# Substitutions in an antibody Fv against an actinomycete glyoxalase-superfamily protein

The target was a Glyoxalase/Bleomycin resistance protein/Dioxygenase superfamily protein from Actinomycetes, or possibly one domain of it: MSEVHRDGGSERRAFPVLYTPQVTATVRFYERLGFSRRVQHPSEGEPEFVGMVRDSAELAVAHSDIPARQDVGSVAADGPFELFVLLGDVDGTVRELREQGVPVVREPFDMPWGERVATLADPSGNRVAVASPVDSTRS

The starting binder was an antibody Fv: VH: QVQLQESGPGLVKPSETLSLTCAVSGYSLGSFVPVGWIRQPPGKGLEWIGSILHHYLTLYNPSLKSRVTISVDTSKNQFSLKLSSVTAADTAVYYCAGVNNGGKLFDNWGQGTLVTVSS VL: QSVLTQPPSVSAAPGQKVTISCSGSSSNIGKRSVSWYQQLPGTAPKKLIYDNNKRPSGIPDRFSGSKSGTSATLGITGLQTGDEADYYCGTRDSSDNLVFGGGTKLEIK

Predicted starting complex, target first:
């Protein structure tokens, strides 16, 4: 039985972020599938972002406007999702994939929340955000 | 049982960067586990520094926003604080904290660590 | 200058009752829930009240909270010498920033 690695948070994971103008309705749909809300913003009232879990499974529901407000990539107002992928070396990954012809939608950049993030496009044009922690080389 | 523990240098020189780490045990810092930092100058009140709710949403106290970075290292189950260009006014006890279920103000606090900014 | 205003201190004898006020604005307390924290000398703060009037597990019912308009109140009955501490209110502003009151020192005489 494979489990999420628990040795102090050393986990490799990917999760979808589902963009919708109808956040509350979408969250309620996933609650009926057994997901529970874990984080919500704003913390009270109508949510614009909800992180959800079911056992080890994670997904998020976000208002379609959030990427524009956070400057973290571009998505259509309805329908598209973004796959968020945690990995160990964003700059190296981007360098290798660019040499192989992968479109780089957004160059690696240190985000305010302490992760280094880049955005790629897969062969079908789906947006993939790749991220690693901002490392200690910037001490 | 969730526990949080601050670590880092207790003395920082003016103009340098204050850097602290919070180790978390009892649960994993997943994609949706809010964490944050609060400080308290000696003899004074509490001041929220900032919180990370998830990869897309970080909130910082507007008065500190230009100098502060909070980050998460899920591989070590730790999160960190960096505060640049410190002065004596940044001398304080620094607390890390976690939030159970979204929307609640900090439920679990570390013991705090005093950081003194002095020549 | 704290966004939320609390009296700097209050005092009472053991067994008595005290209230601690927290004044905010329509953009914070008026729209957002209030929490209260106890900080015993030399220790980290501990949450006493959340969602205006709810107690975490382990907090005795002699601690109570209420909110009306743009103000909140912490009530403590049956005061004990171990209640001598600093008490802070906290809430969120319209941008979801966390804001605290300046703190109230409770002295037990």
């Amino acid at each position: 039985m494979s489990e999420v690695h628990r040795d102090g948070g050393s986990e490799r994971r990917a999760f979808p972020v589902l963009y919708t103008p109808q956040v509350t309705a979408t969250v309620r749909f996933y609650e009926r599938l057994g997901f529970s809300r874990r984080v919500q913003h704003p913390s009270e009232g109508e949510p614009e972002f909800v992180g959800m879990v079911r056992d080890s499974a994670e997904l998020a529901v976000a208002h379609s406007d959030i990427p524009a407000r956070q400057d973290v990539g571009s998505v259509a107002a309805d329908g598209p999702f973004e796959l968020f992928v945690l990995l160990g070396d964003v700059d190296g990954t981007v360098r290798e994939l660019r040499e192989q012809g992968v479109p780089v939608v957004r160059e690696p950049f240190d985000m305010p929340w302490g992760e280094r993030v880049a955005t790629l496009a897969d062969p079908s044009g789906n947006r993939v955000a790749v991220a690693s922690p901002v490392d200690s080389t910037r001490s | 049982q969730v526990q949080l523990q601050e670590s880092g240098p207790g003395l920082v020189k003016p103009s340098e960067t204050l850097s602290l780490t919070c180790a978390v045990s009892g649960y994993s810092l997943g994609s949706f586990v809010p964490v944050g930092w609060i400080r308290q100058p000696p003899g004074k009140g509490l001041e929220w520094i900032g919180s990370i709710l998830h990869h897309y949403l970080t909130l910082y106290n507007p008065s500190l926003k230009s100098r502060v970075t909070i980050s998460v290292d899920t591989s070590k189950n730790q999160f960190s604080l960096k505060l640049s260009s410190v002065t004596a006014a940044d001398t304080a006890v620094y607390y890390c904290a976690g939030v159970n279920n979204g929307g609640k103000l900090f439920d679990n606090w570390g013991q705090g660590t005093l950081v003194t900014v002095s020549s | 200058q704290s966004v939320l205003t609390q009296p700097p201190s209050v005092s009472a004898a053991p067994g008595q009752k005290v209230t601690i006020s927290c004044s905010g604005s329509s953009s914070n307390i008026g729209k957002r829930s209030v929490s209260w924290y106890q900080q015993l000398p030399g220790t980290a703060p501990k949450k006493l009240i959340y969602d205006n009037n709810k107690r975490p597990s382990g907090i005795p019912d002699r601690f109570s909270g209420s909110k009306s308009g743009t103000s909140a109140t912490l009530g403590i009955t049956g005061l004990q010498t171990g209640d001598e501490a600093d008490y802070y209110c906290g809430t969120r502003d319209s941008s979801d920033n966390l804001v605290f009151g300046g703190g109230t020192k409770l002295e037990i005489k």

The site lay mostly on target strands, with hydrophobic residues such as F15, V39, F49, F84 and L86 alongside charged ones such as R37, R38, E58 and E115. Loops contributed P42, S43, E44 and W113, among others.

All structures and binding effects were computed, not measured. Binder residues carry HC or LC, for the heavy or light chain, and unprefixed residues belong to the target. Numbering runs sequentially along each chain. Each design was compared with its parent, the best design up to that point. The starting Fv could not be placed reliably on the target.

## The HC loops

For HC H54T, in CDR-H2, the model expected binding to hold. A small hydroxyl-bearing side chain replaced an imidazole ring, but neither version had a dependable pose from which to read contacts. The starting Fv remained the parent.

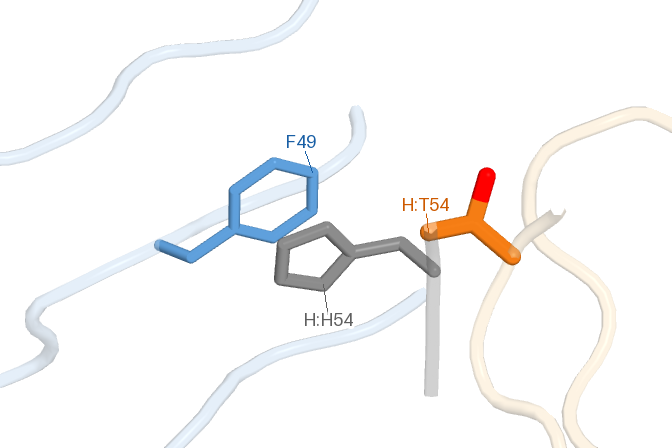
HC H54T is shown near target F49, with the old side chain in gray, the new one in orange and the target in blue. These views use one predicted model apiece and draw its polar contacts as dashes; only those that persist from model to model count as bonds in the text.

The predicted outcome for HC L53F, relative to the parent, was a wash. Exchanging this CDR-H2 leucine for a larger, aromatic residue left the placement of the Fv uncertain, and the substitution was dropped.

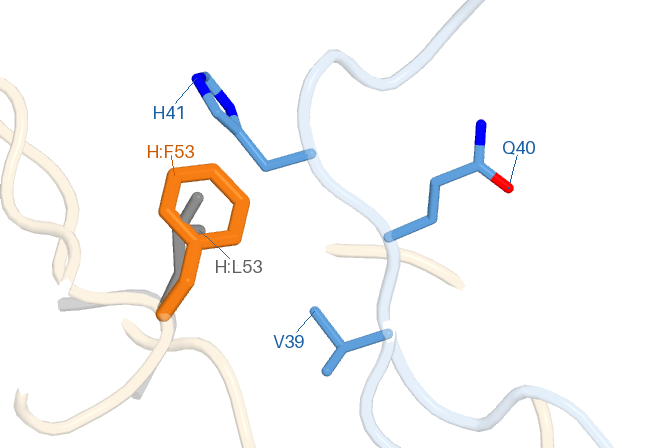
HC L53F is shown with target V39, Q40 and H41.

Under HC N101E, the computed affinity hardly moved. Adding a negative charge to CDR-H3 produced no settled binding mode, so the parent stayed the same.

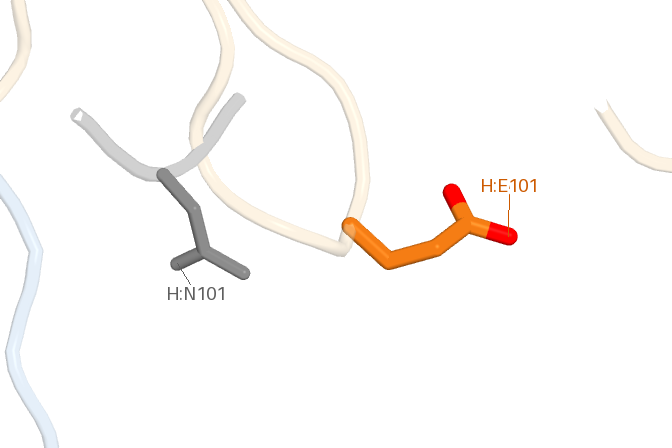
HC N101E is shown with the old binder laid onto the new pose and no target residue near enough to draw.

The HC P34T design was predicted to bind far more tightly than the parent. The Fv now took up a defined pose, although HC T34, in CDR-H1, only grazed V39. So light a contact could hardly explain the gain. Proline restricts the backbone and lacks an amide hydrogen, and replacing it may have let the loop adopt a shape that suited the site. This design became the parent.

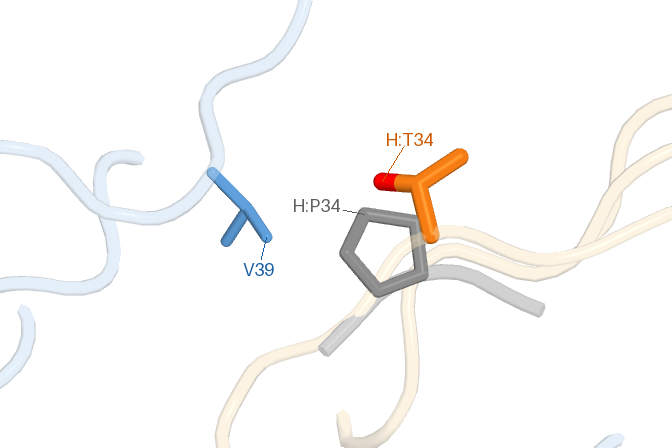
HC P34T is shown beside target V39.

As a result of HC H55G, predicted affinity was lost. In CDR-H2, HC H55 had rested against F15 and hydrogen-bonded to E115, whereas glycine merely brushed F49 and W113. HC L53 also came away from Q40 and F49, and HC H54 from E115. A new hydrogen bond from HC T58 to the P112 backbone apparently did not make up for the missing side chain, and the histidine stayed.

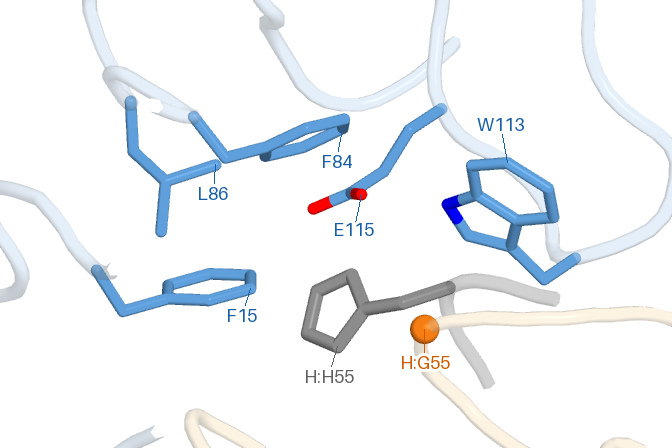
HC H55G is shown among target F15, F84, L86, W113 and E115.

For HC G102S, binding was expected to stay level. The CDR-H3 glycine had formed a backbone-to-backbone hydrogen bond with R38, while serine found no lasting contact. The HC N101 hydrogen bond to R38 and the packing of HC L53 against Q40 and F49 also went, perhaps offset by a hydrogen bond from HC S28 to R13. The parent was retained.

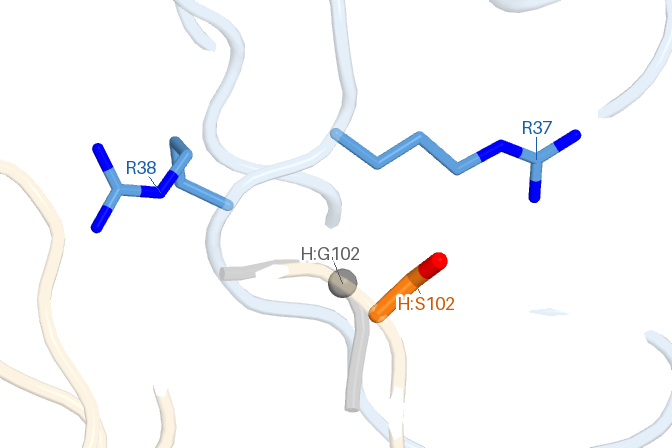
HC G102S is shown with target R37 and R38.

## CDR-L1 and the HC loops around target R37 to F49

The modelled outcome for LC R32K was a draw with the parent. The CDR-L1 arginine had lain against E44, and lysine kept the complementary charge but scarcely reached it. HC L53 lost its packing with Q40 and F49, and HC G102 its backbone bond to R38, at little apparent cost. The lysine was not kept.

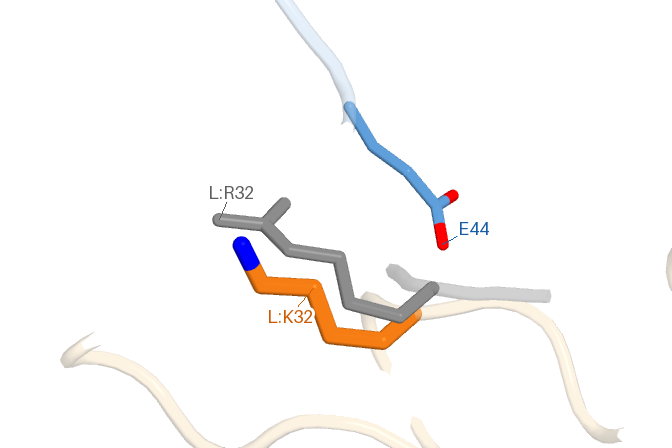
LC R32K is shown beside target E44.

Under HC Y56D + LC S33I, predicted affinity moved sharply downward. HC Y56 had packed against H41, E48, F49 and I66 and hydrogen-bonded to E48, while LC S33 had bonded to E44 through both backbone and side chain. The new design could no longer be placed reliably. Aspartate removed a large ring and put a negative charge where E48 had been a partner, a plausible cause, though this pair alone could not separate the substitutions. Both were discarded.

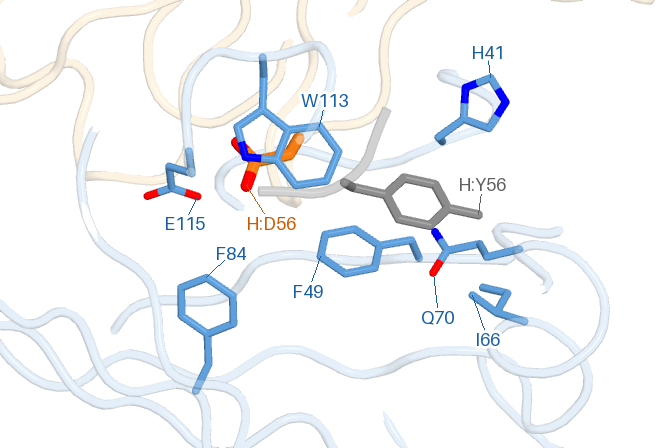
HC Y56D is shown with the variant laid onto the parent's pose, among target residues including H41, F49, I66 and W113.

HC H54T, now made alongside the inherited HC T34, was predicted to bind more tightly than the parent. The histidine had packed against W113 and E115, while threonine only skimmed V39. Hydrogen bonds appeared from HC S28 to R13 and from HC T58 to the P112 backbone, as HC L53 left Q40 and F49 and HC G102 lost its bond to R38. The smaller residue may have let the loops settle differently, though the contacts gave no clear answer. This design became the parent, through a substitution that had made no evident difference in the starting Fv.

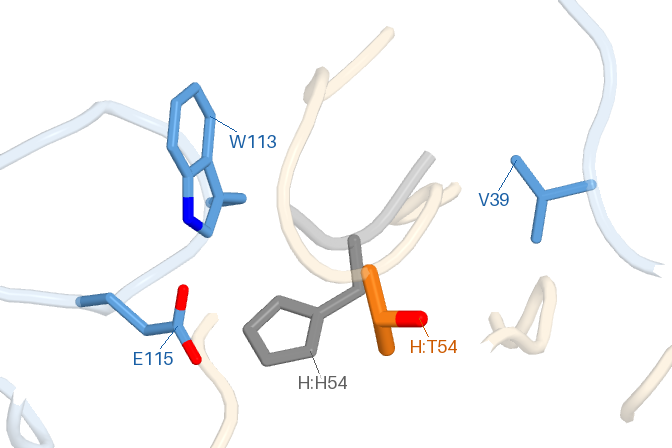
HC H54T is shown with target V39, W113 and E115.

As a result of HC G102S in this new parent, computed affinity was neither gained nor lost. Glycine had been at the edge of contact with R37, and serine fitted against R37, R38 and V39, but HC K104 lost its packing with E44. Serine had thus offered no advantage in either background, and it was again set aside.

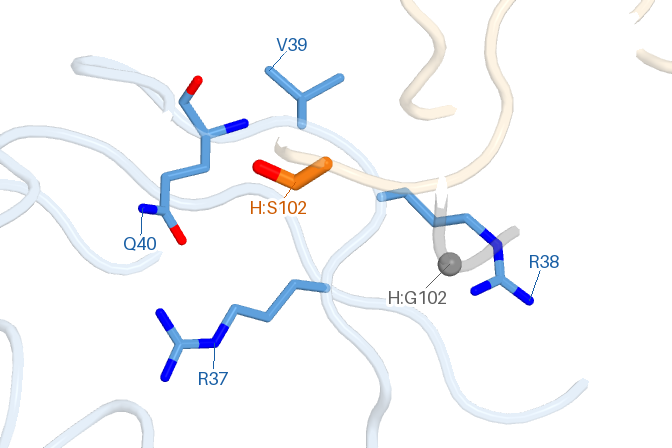
HC G102S is shown with the old binder laid onto the new pose, near target R37, R38, V39 and Q40.

## CDR-H1, CDR-H2 and the LC loops

For HC S31I + LC D96L, the model expected binding to fall steeply. HC S31 had hydrogen-bonded to E58. LC D96, in CDR-L3, had nestled against H41, P42 and S43, with hydrogen bonds to H41 and to the side chain and backbone of S43. The pose changed, putting HC I31 against H41 and F49 and LC L96 against L86, G88 and P133. Neither hydrocarbon side chain could make the old hydrogen bonds, which may have unseated the Fv. The pair was rejected.

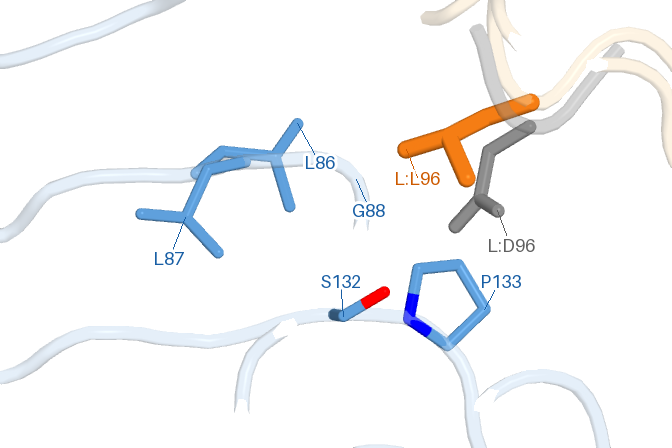
LC D96L is shown with the old binder laid onto the new pose, near target L86, L87, G88, S132 and P133.

Against the parent, the predicted outcome for HC S31A + LC K31I was a wash. HC A31 gave up the hydrogen bond to E58 and only brushed that residue and R13. LC I31 lost the lysine's faint contact with E44, and HC G102 regained its backbone bond to R38. Neither substitution was kept. The E58 bond looked dispensable, suggesting that the preceding loss came from removing LC D96, from the bulk of HC I31, or from both.

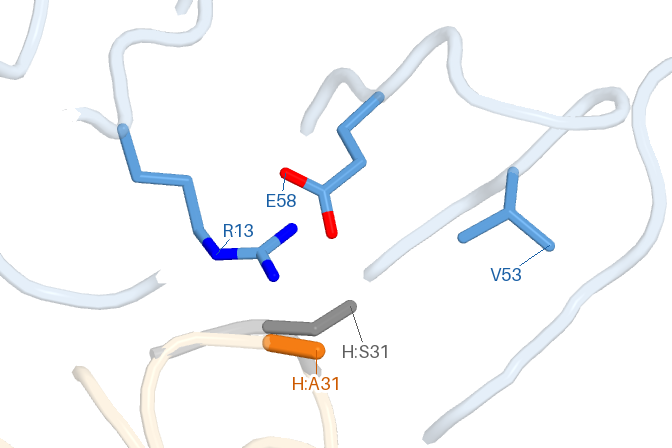
HC S31A is shown with target R13, V53 and E58.

Under HC H55M + LC R92H, modelled affinity moved downward. In this parent HC H55 lay against F15, F84, L86 and E115 and hydrogen-bonded to E115; methionine kept only F15. LC H92, like the arginine, barely reached S43. HC F32 gained packing with E58, and the backbones of HC V99 and HC N100 bonded to R38, while HC S28 lost its bond to R13. A flexible chain may have filled the space at HC position 55 less well than a ring, but the LC substitution could also have contributed. The parent stood.

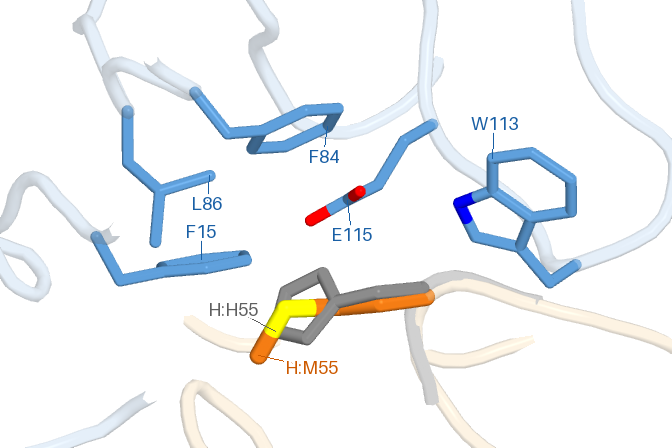
HC H55M is shown among target F15, F84, L86, W113 and E115.

The HC F32Y design was expected to bind about as well as the parent. The CDR-H1 phenylalanine had covered F15, V39, F49, G51, L59 and A60. Tyrosine kept most of this footprint, trading target L59 for E58, and framework residue HC D73 came against P133. The shared ring probably did the work on this largely nonpolar patch, and phenylalanine was retained.

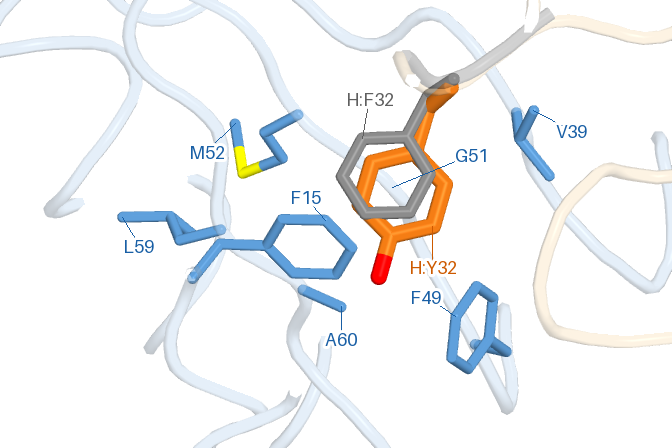
HC F32Y is shown among target residues including F15, V39, F49, L59 and A60.

With LC S33I alone, predicted affinity was neither gained nor lost. Isoleucine preserved the backbone hydrogen bond to E44 and replaced the side-chain bond with packing, while LC R32 formed a salt bridge to E44. It was not carried forward. Although the parent had changed in between, this tolerance pointed to HC Y56D as the likely cause of the large loss when the two were combined.

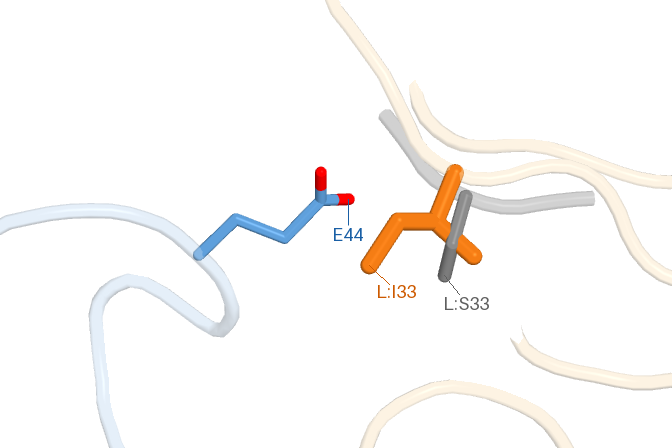
LC S33I is shown beside target E44.

For HC H55W + LC R92Y, the model expected binding to rise. HC W55 lacked the histidine's hydrogen bond to E115, but kept the packing with F15, F84, L86 and E115 and extended it to W113 and A131. LC Y92 lay against S43, which arginine had only grazed, and HC N100 packed against R38. Hydrogen bonds were lost from HC Y27 to R38, HC S28 to R13 and HC T58 to the P112 backbone. Broader aromatic packing plausibly outweighed these losses, though neither substitution was tested alone. The pair was carried forward.

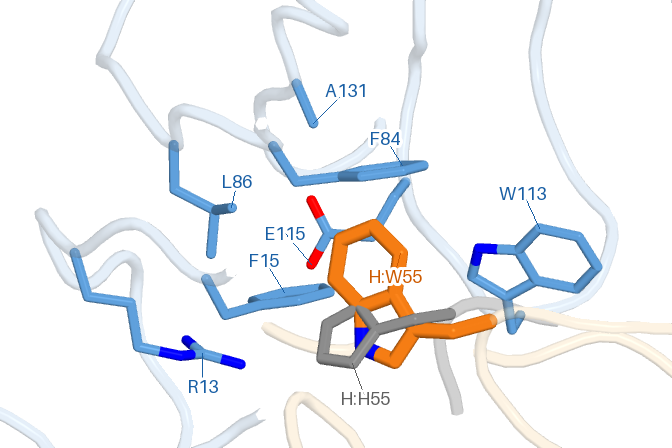
HC H55W is shown among target residues including F15, F84, L86, W113, E115 and A131.

The computed outcome for LC S33D was a tie with the parent. Aspartate lost the serine's side-chain hydrogen bond and brought a like charge close to E44, yet packed against it and kept the backbone bond. That bond survived with serine, isoleucine and aspartate alike, which may explain the tolerance here. The serine stayed.

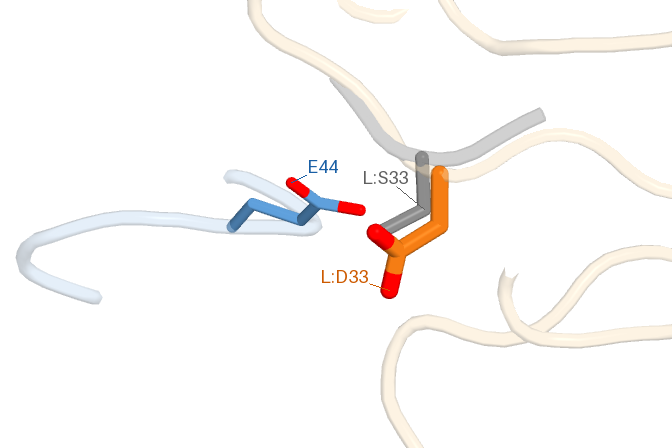
LC S33D is shown beside target E44.

## The whole interface

The best design was HC P34T + HC H54T + HC H55W + LC R92Y. It had a confidently modelled interface and was predicted to bind far better than the starting Fv.

Its sequence was: VH: QVQLQESGPGLVKPSETLSLTCAVSGYSLGSFVTVGWIRQPPGKGLEWIGSILTWYLTLYNPSLKSRVTISVDTSKNQFSLKLSSVTAADTAVYYCAGVNNGGKLFDNWGQGTLVTVSS VL: QSVLTQPPSVSAAPGQKVTISCSGSSSNIGKRSVSWYQQLPGTAPKKLIYDNNKRPSGIPDRFSGSKSGTSATLGITGLQTGDEADYYCGTYDSSDNLVFGGGTKLEIK

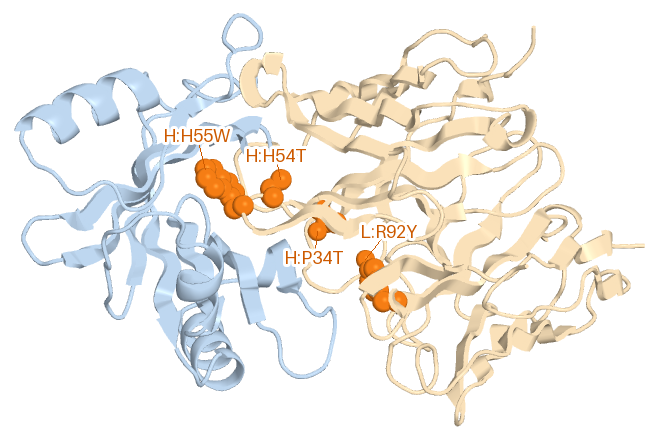
The final complex is shown with the target in pale blue, the binder in pale orange and the side chains that differ from the start as orange spheres.

The predictions favored aromatic side chains across the target's strands: phenylalanine or tyrosine at HC position 32 over F15, V39 and F49; a ring at HC position 55 among F15, F84, L86 and W113, best as tryptophan paired with LC Y92; and HC Y56 against H41, E48, F49 and I66. Threonine in place of proline at HC position 34 brought the large gain, probably through loop shape, and threonine at HC position 54 helped once that was present.

Along target H41 to E44, the favored designs kept the hydrogen bonds of LC D96 and the backbone bond of LC position 33. The side chain at that position seemed to matter little, as did the choice of arginine or lysine at LC position 32 and of glycine or serine at HC position 102. The predictions argued against stripping HC position 55 to glycine. On the less direct evidence of paired substitutions, they also disfavored methionine there, aspartate at HC position 56, and bulky hydrophobic residues placed together at HC position 31 and LC position 96.